The target is a sugar diacid regulator from Pseudomonadota, possibly a single domain of it: MRINESSRLRVRIALGNYFIGPGSLVRSYRTARTTMAVGKQRMPGSWAYYYQDLMLPVLLGSLRSGWQADELARPLERLKAMDGNGLLLRTLNAWFLNNVQPTATAKALYIHRNTLEYRLNRISELTGLNLANFDARLLLYVGLQLDED

The starting binder is a nanobody, numbered sequentially along its chain: EVQLVESGGGLVRAGGSLRLSCAASLRTVFPLGVHMGWFRQDPGKEREFVAAINWVGGRTSYPDSVKGRFTISKDNARNAVYLQMNNLKPEDTAVYYCAVGMYKMSDPGLYIYWGQGTQVTVSS

Structure prediction before any mutation:
């Protein structure tokens, strides 16, 4: 539950997540502090930050620098290097935007399913990640989140 | 399929303000990495980035040409974004498009769904 973190003027508020079990109060407070830090970085004009709105960047915050971030970025770097016209990157964005659904993705790109399948196979080849595998999809998606401008 | 509907365009004198709205259908559910953005285009020119907001986290981005004058905001419950445009100049005259994409906010090539556009005209 919420820990009082306010001053009376120009207060910024962060709400953590609810946890059950031993240590739940400490974890809720730490989650609120982390949500505040991420929220201030990503939404500096806001006065309230909610963990549920910032869940992925908060949970991945420890990976933003160092060798872990570099390893997560590596497959995307190779894709970007070999995708001179940006077609594969656009295809990847459409694919994730459409929840990895092939029919919806092909429709969004105005291409045939065969063309989409070819492009997804190329993305798999260039990233070294088998996109039929959920873990590979997750690694690539996380890499995109960490490589935001 | 995501459908985007812009509104709020019109004619305004220089120095005035307009507020543009863009709504996605209420049944649309966006994944966490999604951005909604605004682009503008004069006839015969390339689309120019105007503003974007990360749908979940609310992080915003603006080019220098509009920074301090334009503000993007969102209403997740209504699946909508808004563009408040203050201190408008004749060079802001363009068709304004709402768009949805992922990854880099300022790259129109990474935006997948686009609205039909709304005309903004700023008279001297």
């Amino acid at each position: 539950m919420r820990i009082n973190e306010s001053s009376r003027l120009r207060v910024r508020i962060a709400l953590g997540n609810y946890f059950i079990g031993p240590g739940s109060l400490v974890r809720s407070y730490r989650t609120a502090r982390t949500t505040m830090a991420v929220g201030k970085q990503r939404m500096p004009g806001s006065w309230a930050y909610y963990y549920q709105d910032l869940m992925l960047p908060v949970l991945l915050g420890s990976l933003r620098s160092g060798w872990q971030a570099d390893e997560l970025a590596r497959p995307l770097e190779r894709l970007k290097a070999m995708d001179g016209n940006g077609l594969l990157l656009r295809t990847l964005n459409a694919w994730f935007l459409n929840n990895v659904q092939p029919t919806a993705t092909a429709k969004a790109l105005y291409i045939h399913r065969n063309t989409l399948e070819y492009r997804l196979n190329r993305i798999s080849e260039l990233t070294g990640l088998n996109l039929a595998n959920f873990d590979a999809r997750l690694l690539l998606y996380v890499g995109l989140q960490l490589d935001e401008d | 399929e995501v459908q985007l509907v812009e509104s709020g365009g019109g004619l305004v004198r220089a120095g005035g303000s307009l507020r543009l709205s863009c709504a996605a259908s209420l049944r649309t559910v966006f994944p966490l990495g999604v951005h909604m953005g605004w682009f503008r285009q004069d006839p015969g020119k390339e689309r120019e980035f105007v503003a974007a907001i990360n749908w979940v986290g609310g992080r915003t981005s603006y080019p220098d040409s509009v920074k301090g004058r334009f503000t993007i905001s969102k209403d997740n419950a209504r699946n909508a974004v808004y563009l408040q445009m203050n201190n408008l100049k004749p060079e802001d005259t363009a068709v304004y498009y709402c768009a949805v994409g992922m990854y880099k906010m300022s790259d129109p090539g990474l935006y997948i769904y686009w609205g039909q556009g709304t005309q903004v005209t700023v008279s001297s």

The site is largely helical. The binder's CDR3 loop covers a nonpolar patch formed by target Leu89, Phe96, Leu97, Tyr141 and Leu144, bordered by Arg90 and Asn93. Its CDR1 lies near target Leu97 and Tyr141, while CDR2 reaches Arg42 and the acidic tail, Asp147 to Asp149. All structures and effects described here are model predictions, untested by experiment.

## Trial 1: positions 57 and 112

With glycine 57 to asparagine and isoleucine 112 to glutamate, computed binding goes down sharply from the starting design, the current lead. No reliable pose emerges. Binder Gly57 only grazes the target, whereas Ile112 rests against target Arg90, Asn93, Ala94 and Leu97. Burying a carboxylate there is probably costly, although the two replacements are not separated.

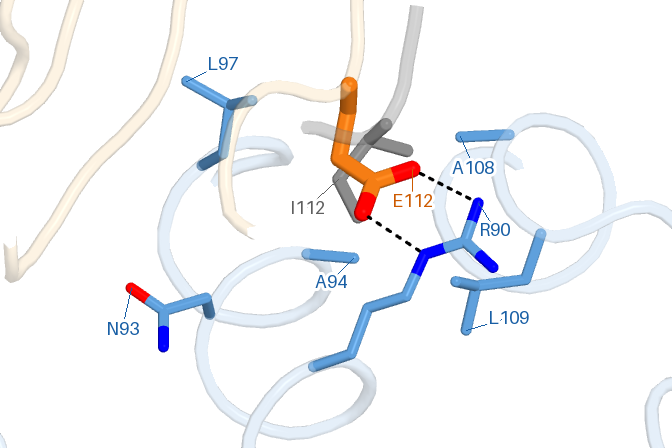
Isoleucine 112 to glutamate near target Arg90, Ala94 and Leu97, with the old side chain gray, the new one orange and target residues blue. Dashes in these pictures mark polar contacts in a single prediction; a bond that most other predictions lack is treated as absent in the text.

## Trial 2: position 113

Changing tyrosine 113 to histidine makes computed binding go down. The binder's tyrosine packs against target Leu97, Asn98 and Ala108 and hydrogen-bonds to Asn98. Histidine's smaller, more polar ring may do neither job as well, but the variant has no dependable pose to show this.

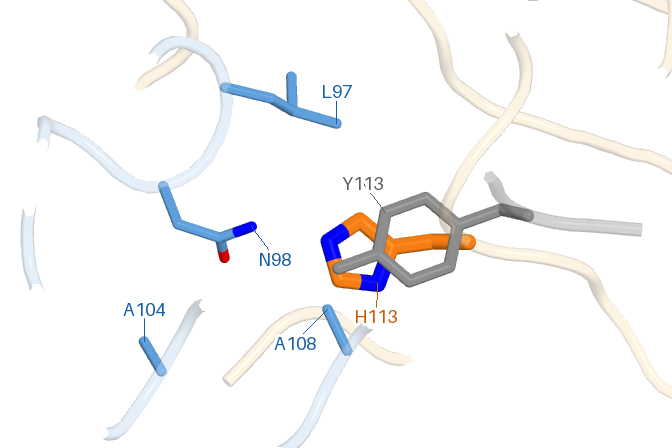
Tyrosine 113 to histidine, beside target Leu97, Asn98 and Ala108.

## Trial 3: positions 57, 102 and 112

Glycine 57 to asparagine, methionine 102 to tyrosine and isoleucine 112 to glutamate together send computed binding far down. Binder Met102 fits among target Asn93, Phe96, Leu97 and Tyr141, where a rigid ring might be awkward. However, the pose is uncertain and the other two replacements already cause a large loss, so the tyrosine cannot be judged.

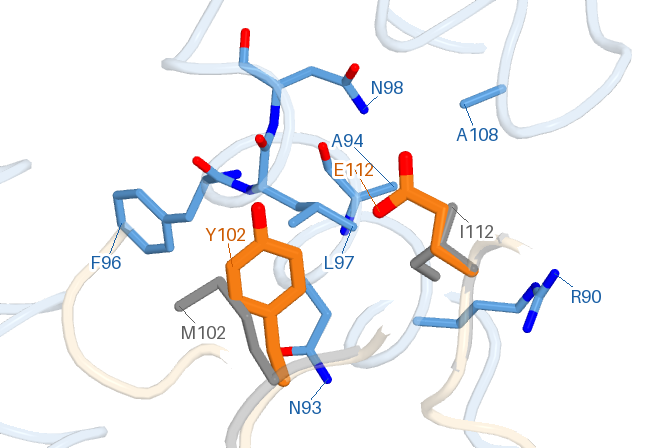
Methionine 102 to tyrosine and isoleucine 112 to glutamate, laid onto the earlier pose near target Asn93, Phe96 and Leu97.

## Trial 4: positions 31, 103 and 111

This trial combines proline 31 to valine, tyrosine 103 to methionine and tyrosine 111 to phenylalanine, and computed binding goes down steeply. No trustworthy pose remains. Binder Pro31 makes only glancing contact, and Tyr111 bonds to target Arg90 through its backbone. Suspicion therefore falls on losing Tyr103, which packs against target Leu89 and Leu144 and hydrogen-bonds to Lys80 and Asp147. Methionine has no hydroxyl for such bonds.

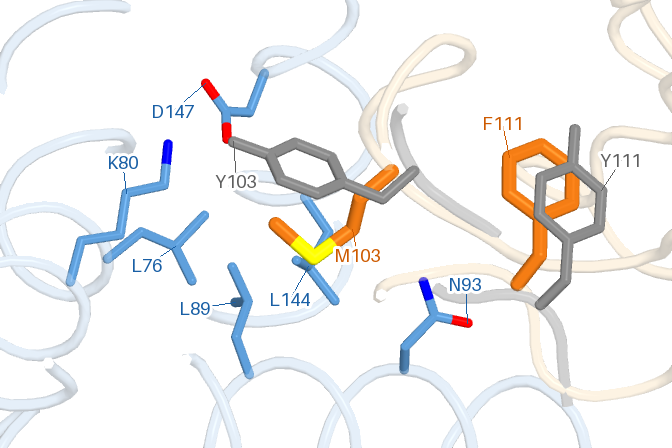
Tyrosine 103 to methionine and tyrosine 111 to phenylalanine, with target Lys80, Leu89, Leu144 and Asp147.

## Trial 5: positions 104 and 110

Computed binding goes a long way down with lysine 104 to histidine and leucine 110 to isoleucine. Binder Lys104 hydrogen-bonds to the backbone of target Asp147 and lies against Asp149; histidine is shorter and mostly uncharged. Isoleucine, branching nearer the backbone, may also lose leucine's fit against target Leu89. The pose is unresolved, and either replacement could be responsible.

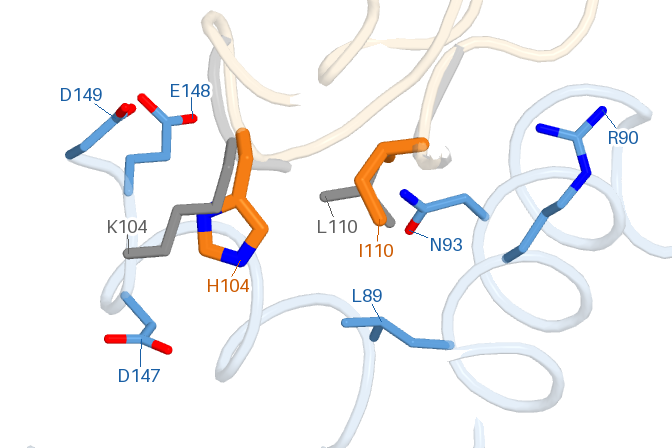
Lysine 104 to histidine and leucine 110 to isoleucine, laid onto the earlier pose near target Leu89, Asp147 and Asp149.

## Trial 6: positions 58, 110 and 113

After glycine 58 to tyrosine, leucine 110 to valine and tyrosine 113 to histidine, computed binding goes down heavily. The histidine alone costs less, which suggests further harm from a bulky ring near target Met43 or a shortened side chain against target Leu89. With no credible pose, these remain conjectures.

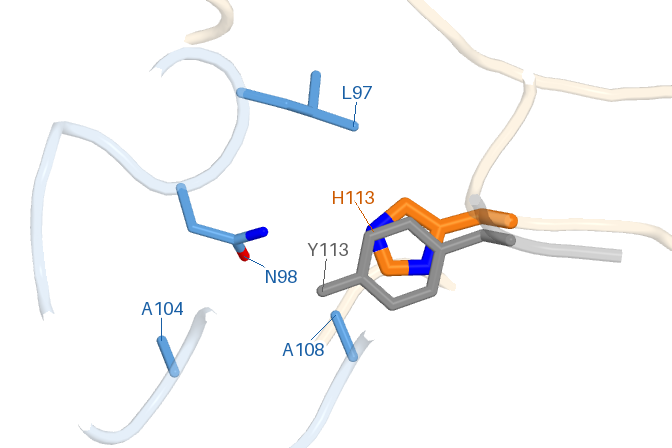
Tyrosine 113 to histidine, with target Leu97, Asn98, Ala104 and Ala108.

## Trial 7: position 109

With glycine 109 to methionine, computed binding goes up, and the variant becomes the current lead. The backbone hydrogen bond to target Arg90 survives, and the new side chain packs against that same residue. An arginine's long hydrocarbon stem offers nonpolar surface, which probably suits methionine. Elsewhere, binder Lys104 gains a salt bridge to target Asp149, Leu110 a backbone bond to target Asn93, and Leu32 a contact with target Pro57.

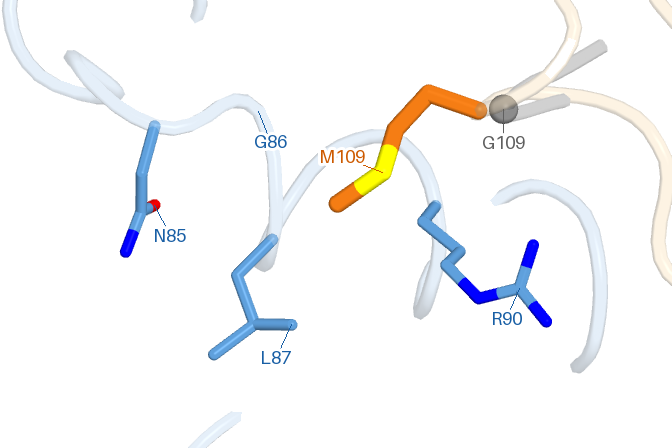
Glycine 109 to methionine, beside target Gly86, Leu87 and Arg90.

## Trial 8: positions 54, 56 and 107

Asparagine 54 to lysine, valine 56 to serine and aspartate 107 to isoleucine make computed binding go up, and all three pass into the current lead. Binder positions 54 and 56 previously only brush the target. Now Lys54 forms a salt bridge with target Glu148 and Ser56 hydrogen-bonds to target Arg42, although binder Tyr103 loses its bond to target Lys80. Position 107 has no lasting contact in either form. The new polar pairings plausibly explain the gain, but neither is tested alone.

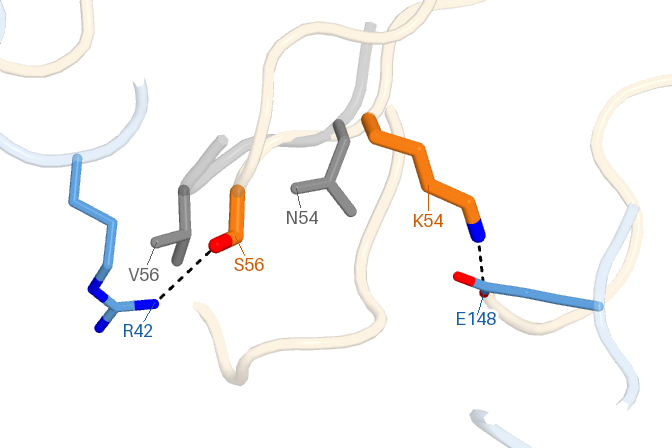
Asparagine 54 to lysine and valine 56 to serine, with target Arg42 and Glu148.

## Trial 9: position 112

Isoleucine 112 to methionine drives computed binding sharply down. Methionine still meets target Arg90, Ala94 and Leu97, and trades Asn93 for Leu109. Meanwhile binder Met102 and Leu110 both lose their backbone bonds to target Asn93. The flexible chain may seat the loop differently, so nonpolar character alone seems insufficient here.

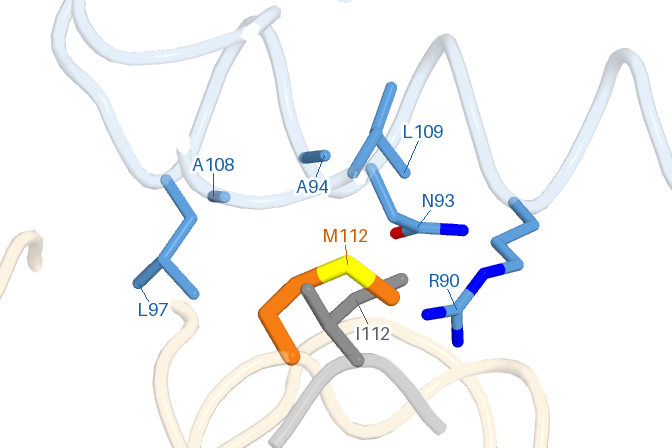
Isoleucine 112 to methionine, among target Arg90, Asn93, Leu97 and Leu109.

## Trial 10: position 33

Computed binding goes down with glycine 33 to isoleucine. In the current lead, the glycine's backbone hydrogen-bonds to target Gln145. Isoleucine packs against target Tyr141 and Gln145 but lacks that bond, and binder Tyr103 loses touch with target Glu148. A side chain here may prevent the backbone's close approach.

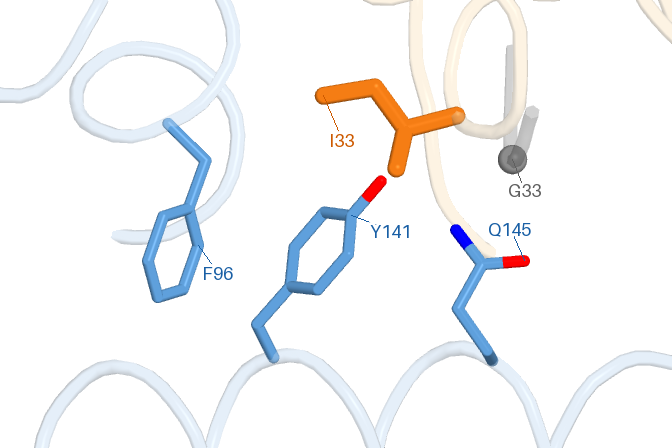
Glycine 33 to isoleucine, near target Phe96, Tyr141 and Gln145.

## Trial 11: positions 29 and 57

Valine 29 to threonine with glycine 57 to serine leaves computed binding about level, so neither is kept. Binder position 29 has no persistent contact before or after. Ser57 settles against target Gln41, which glycine only skims, but this small contact apparently adds little.

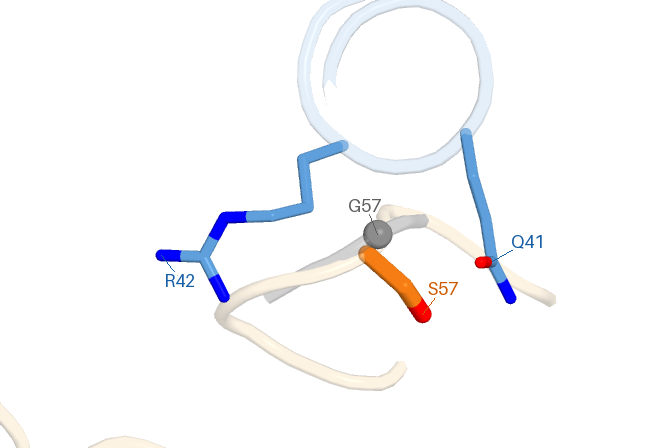
Glycine 57 to serine, beside target Gln41 and Arg42.

## Trial 12: positions 32 and 103

Pairing leucine 32 to tyrosine with tyrosine 103 to arginine takes computed binding far down. The variant cannot be placed reliably. Binder Leu32 packs against target Pro57, while Tyr103 spans target Leu89, Leu144, Asp147 and Glu148. Arginine could complement the acids but may cover the leucines poorly. This echoes the loss in trial 4, though Tyr103 changes in company both times.

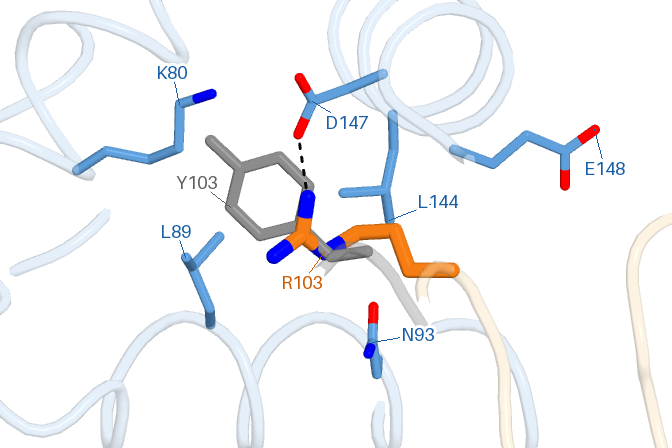
Tyrosine 103 to arginine, with target Leu89, Leu144, Asp147 and Glu148.

## Trial 13: position 57

On its own, glycine 57 to serine leaves computed binding essentially unchanged and is not retained. This time the serine lies against target Arg42 instead of Gln41. The shifting partner suggests a loose, peripheral contact.

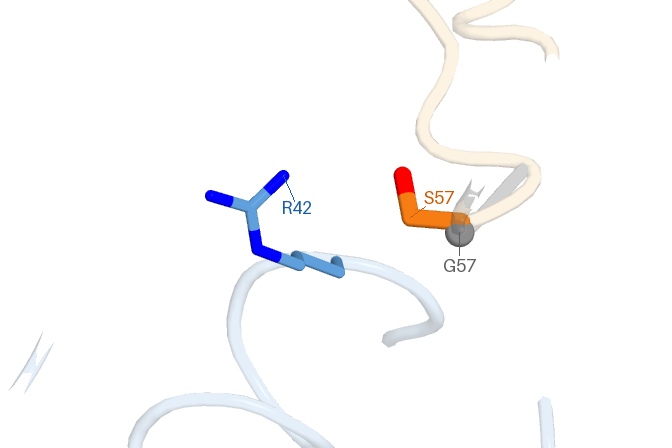
Glycine 57 to serine beside target Arg42, with the old binder laid onto the new pose.

## Trial 14: positions 56 and 110

With serine 56 to asparagine and leucine 110 to phenylalanine, computed binding goes up, and the current lead takes both. Binder Asn56 stays linked to target Arg42, now by a backbone hydrogen bond. Phe110 covers target Arg90 as well as Leu89, a plausible benefit of its broad ring. Binder Arg59 gains a salt bridge to target Glu148 and Met105 a backbone bond to target Asp149, while binder positions 102 and 110 lose their backbone bonds to target Asn93. The gain belongs to the pair.

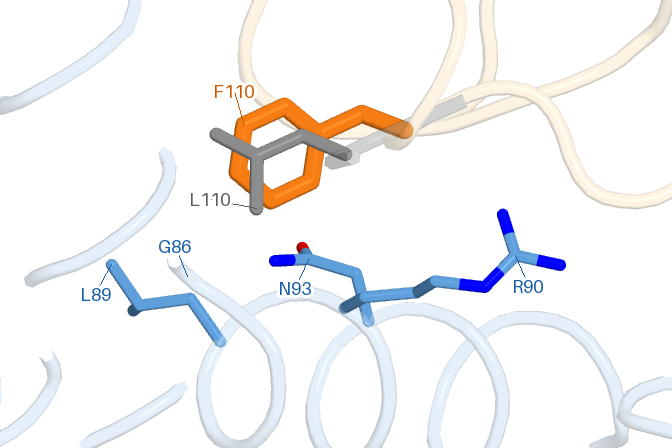
Leucine 110 to phenylalanine, near target Leu89, Arg90 and Asn93.

## Trial 15: positions 30, 33 and 112

Computed binding goes down when phenylalanine 30 to serine, glycine 33 to lysine and isoleucine 112 to valine are combined. Binder position 30 has no stable contact in either form. Lys33 hydrogen-bonds to target Asn99 and the Phe96 backbone, but glycine's backbone bond, now to target Tyr141, disappears. Val112 reaches target Ala108 and gives up Arg90, and binder Arg59 loses its bridge to target Glu148. The new bonds apparently fail to repay these losses.

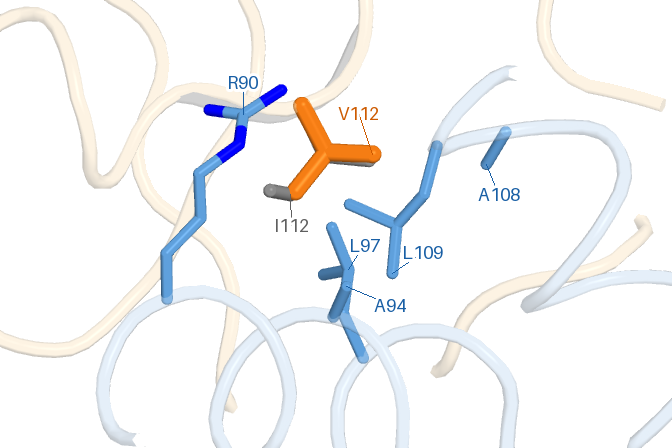
Isoleucine 112 to valine, with target Arg90, Ala94, Leu97 and Ala108.

## Trial 16: positions 57 and 109

Glycine 57 to serine together with methionine 109 to glycine sends computed binding steeply down. Binder Ser57 gains packing and a backbone-to-backbone bond with target Arg42. Position 109, however, loses its packing on target Gly86 and Arg90 and its backbone bond to Arg90. Since the serine is neutral in trial 13, removing the methionine is the likely cause.

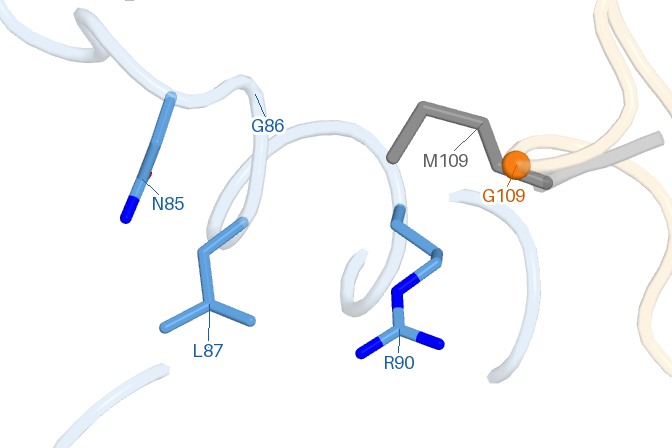
Methionine 109 to glycine, beside target Gly86, Leu87 and Arg90.

## Trial 17: position 112

Computed binding holds steady with isoleucine 112 to phenylalanine, and the isoleucine stays. The ring keeps target Arg90, Ala94 and Leu97 and adds Asn93 and Leu109, while binder Tyr111 loses its backbone bond to Arg90. These effects may cancel. As a large ring is tolerated, size alone cannot explain methionine's earlier loss.

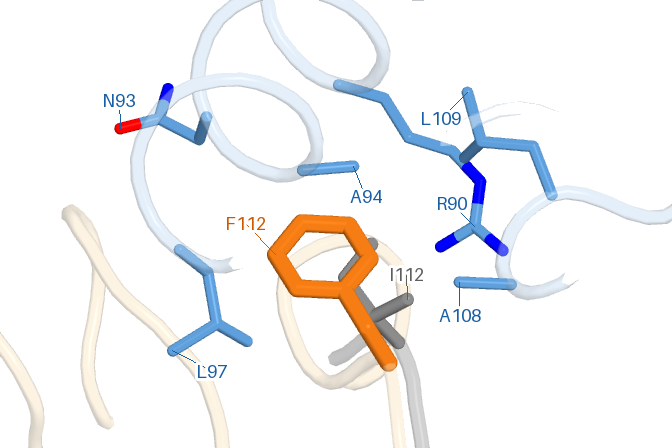
Isoleucine 112 to phenylalanine, among target Arg90, Asn93, Leu97 and Leu109.

## Trial 18: positions 30 and 57

Phenylalanine 30 to asparagine and glycine 57 to tyrosine leave computed binding about where it is, and neither is adopted. Binder position 30 still lacks a regular partner. Tyr57 packs against target Arg42 and Pro57, but binder Asn56 and Met105 lose their backbone bonds to target Arg42 and Asp149, respectively, perhaps offsetting the added surface.

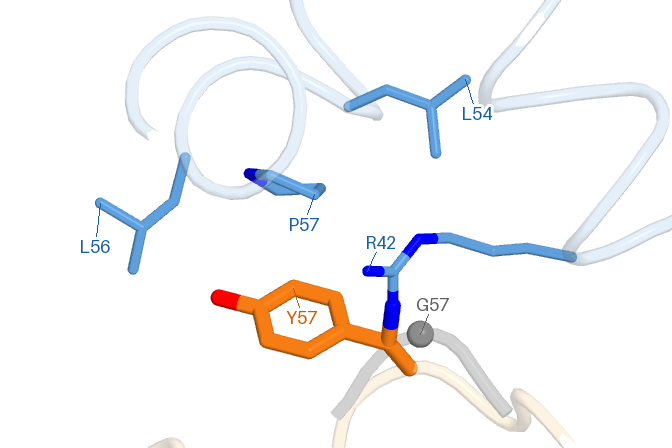
Glycine 57 to tyrosine, near target Arg42, Leu56 and Pro57.

## What the target wants

The best design comes from trial 14 and carries Lys54, Asn56, Ile107, Met109 and Phe110. Its computed binding is far above the start's, and its interface is predicted with confidence.

Its sequence is: EVQLVESGGGLVRAGGSLRLSCAASLRTVFPLGVHMGWFRQDPGKEREFVAAIKWNGGRTSYPDSVKGRFTISKDNARNAVYLQMNNLKPEDTAVYYCAVGMYKMSIPMFYIYWGQGTQVTVSS

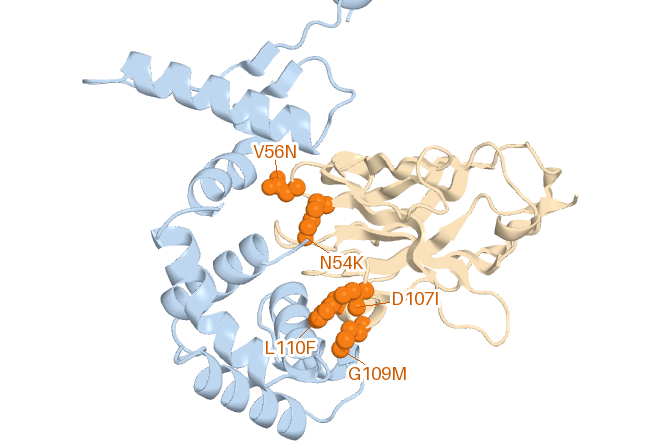
The whole final complex, with the target pale blue, the binder pale orange and side chains that differ from the start as orange spheres.

The predictions favor a CDR3 that covers the target's helical patch with well-shaped nonpolar side chains. The clearest gain is binder Met109 against target Gly86 and Arg90. Beside it, the favored design places Phe110 over target Leu89 and Arg90, Met102 against target Phe96, Leu97 and Tyr141, and isoleucine at 112, where phenylalanine does about as well. Binder Tyr103 and Tyr113 combine ring packing with hydrogen bonds to target Asp147 and Asn98, respectively.

At the acidic tail, the predictions favor positive charge, with binder Lys54 and Arg59 facing target Glu148 and binder Lys104 facing target Asp149. A small polar residue at binder position 56 accompanies bonding to target Arg42, while serine or tyrosine at 57 offers no net gain.

The predictions argue against methionine at binder position 112, histidine at 113, glycine at 109 and a bulky side chain at 33. With less certainty, because these replacements only appear in combinations, they also discourage glutamate or valine at 112, isoleucine or valine at 110, and giving up Tyr103 or Lys104.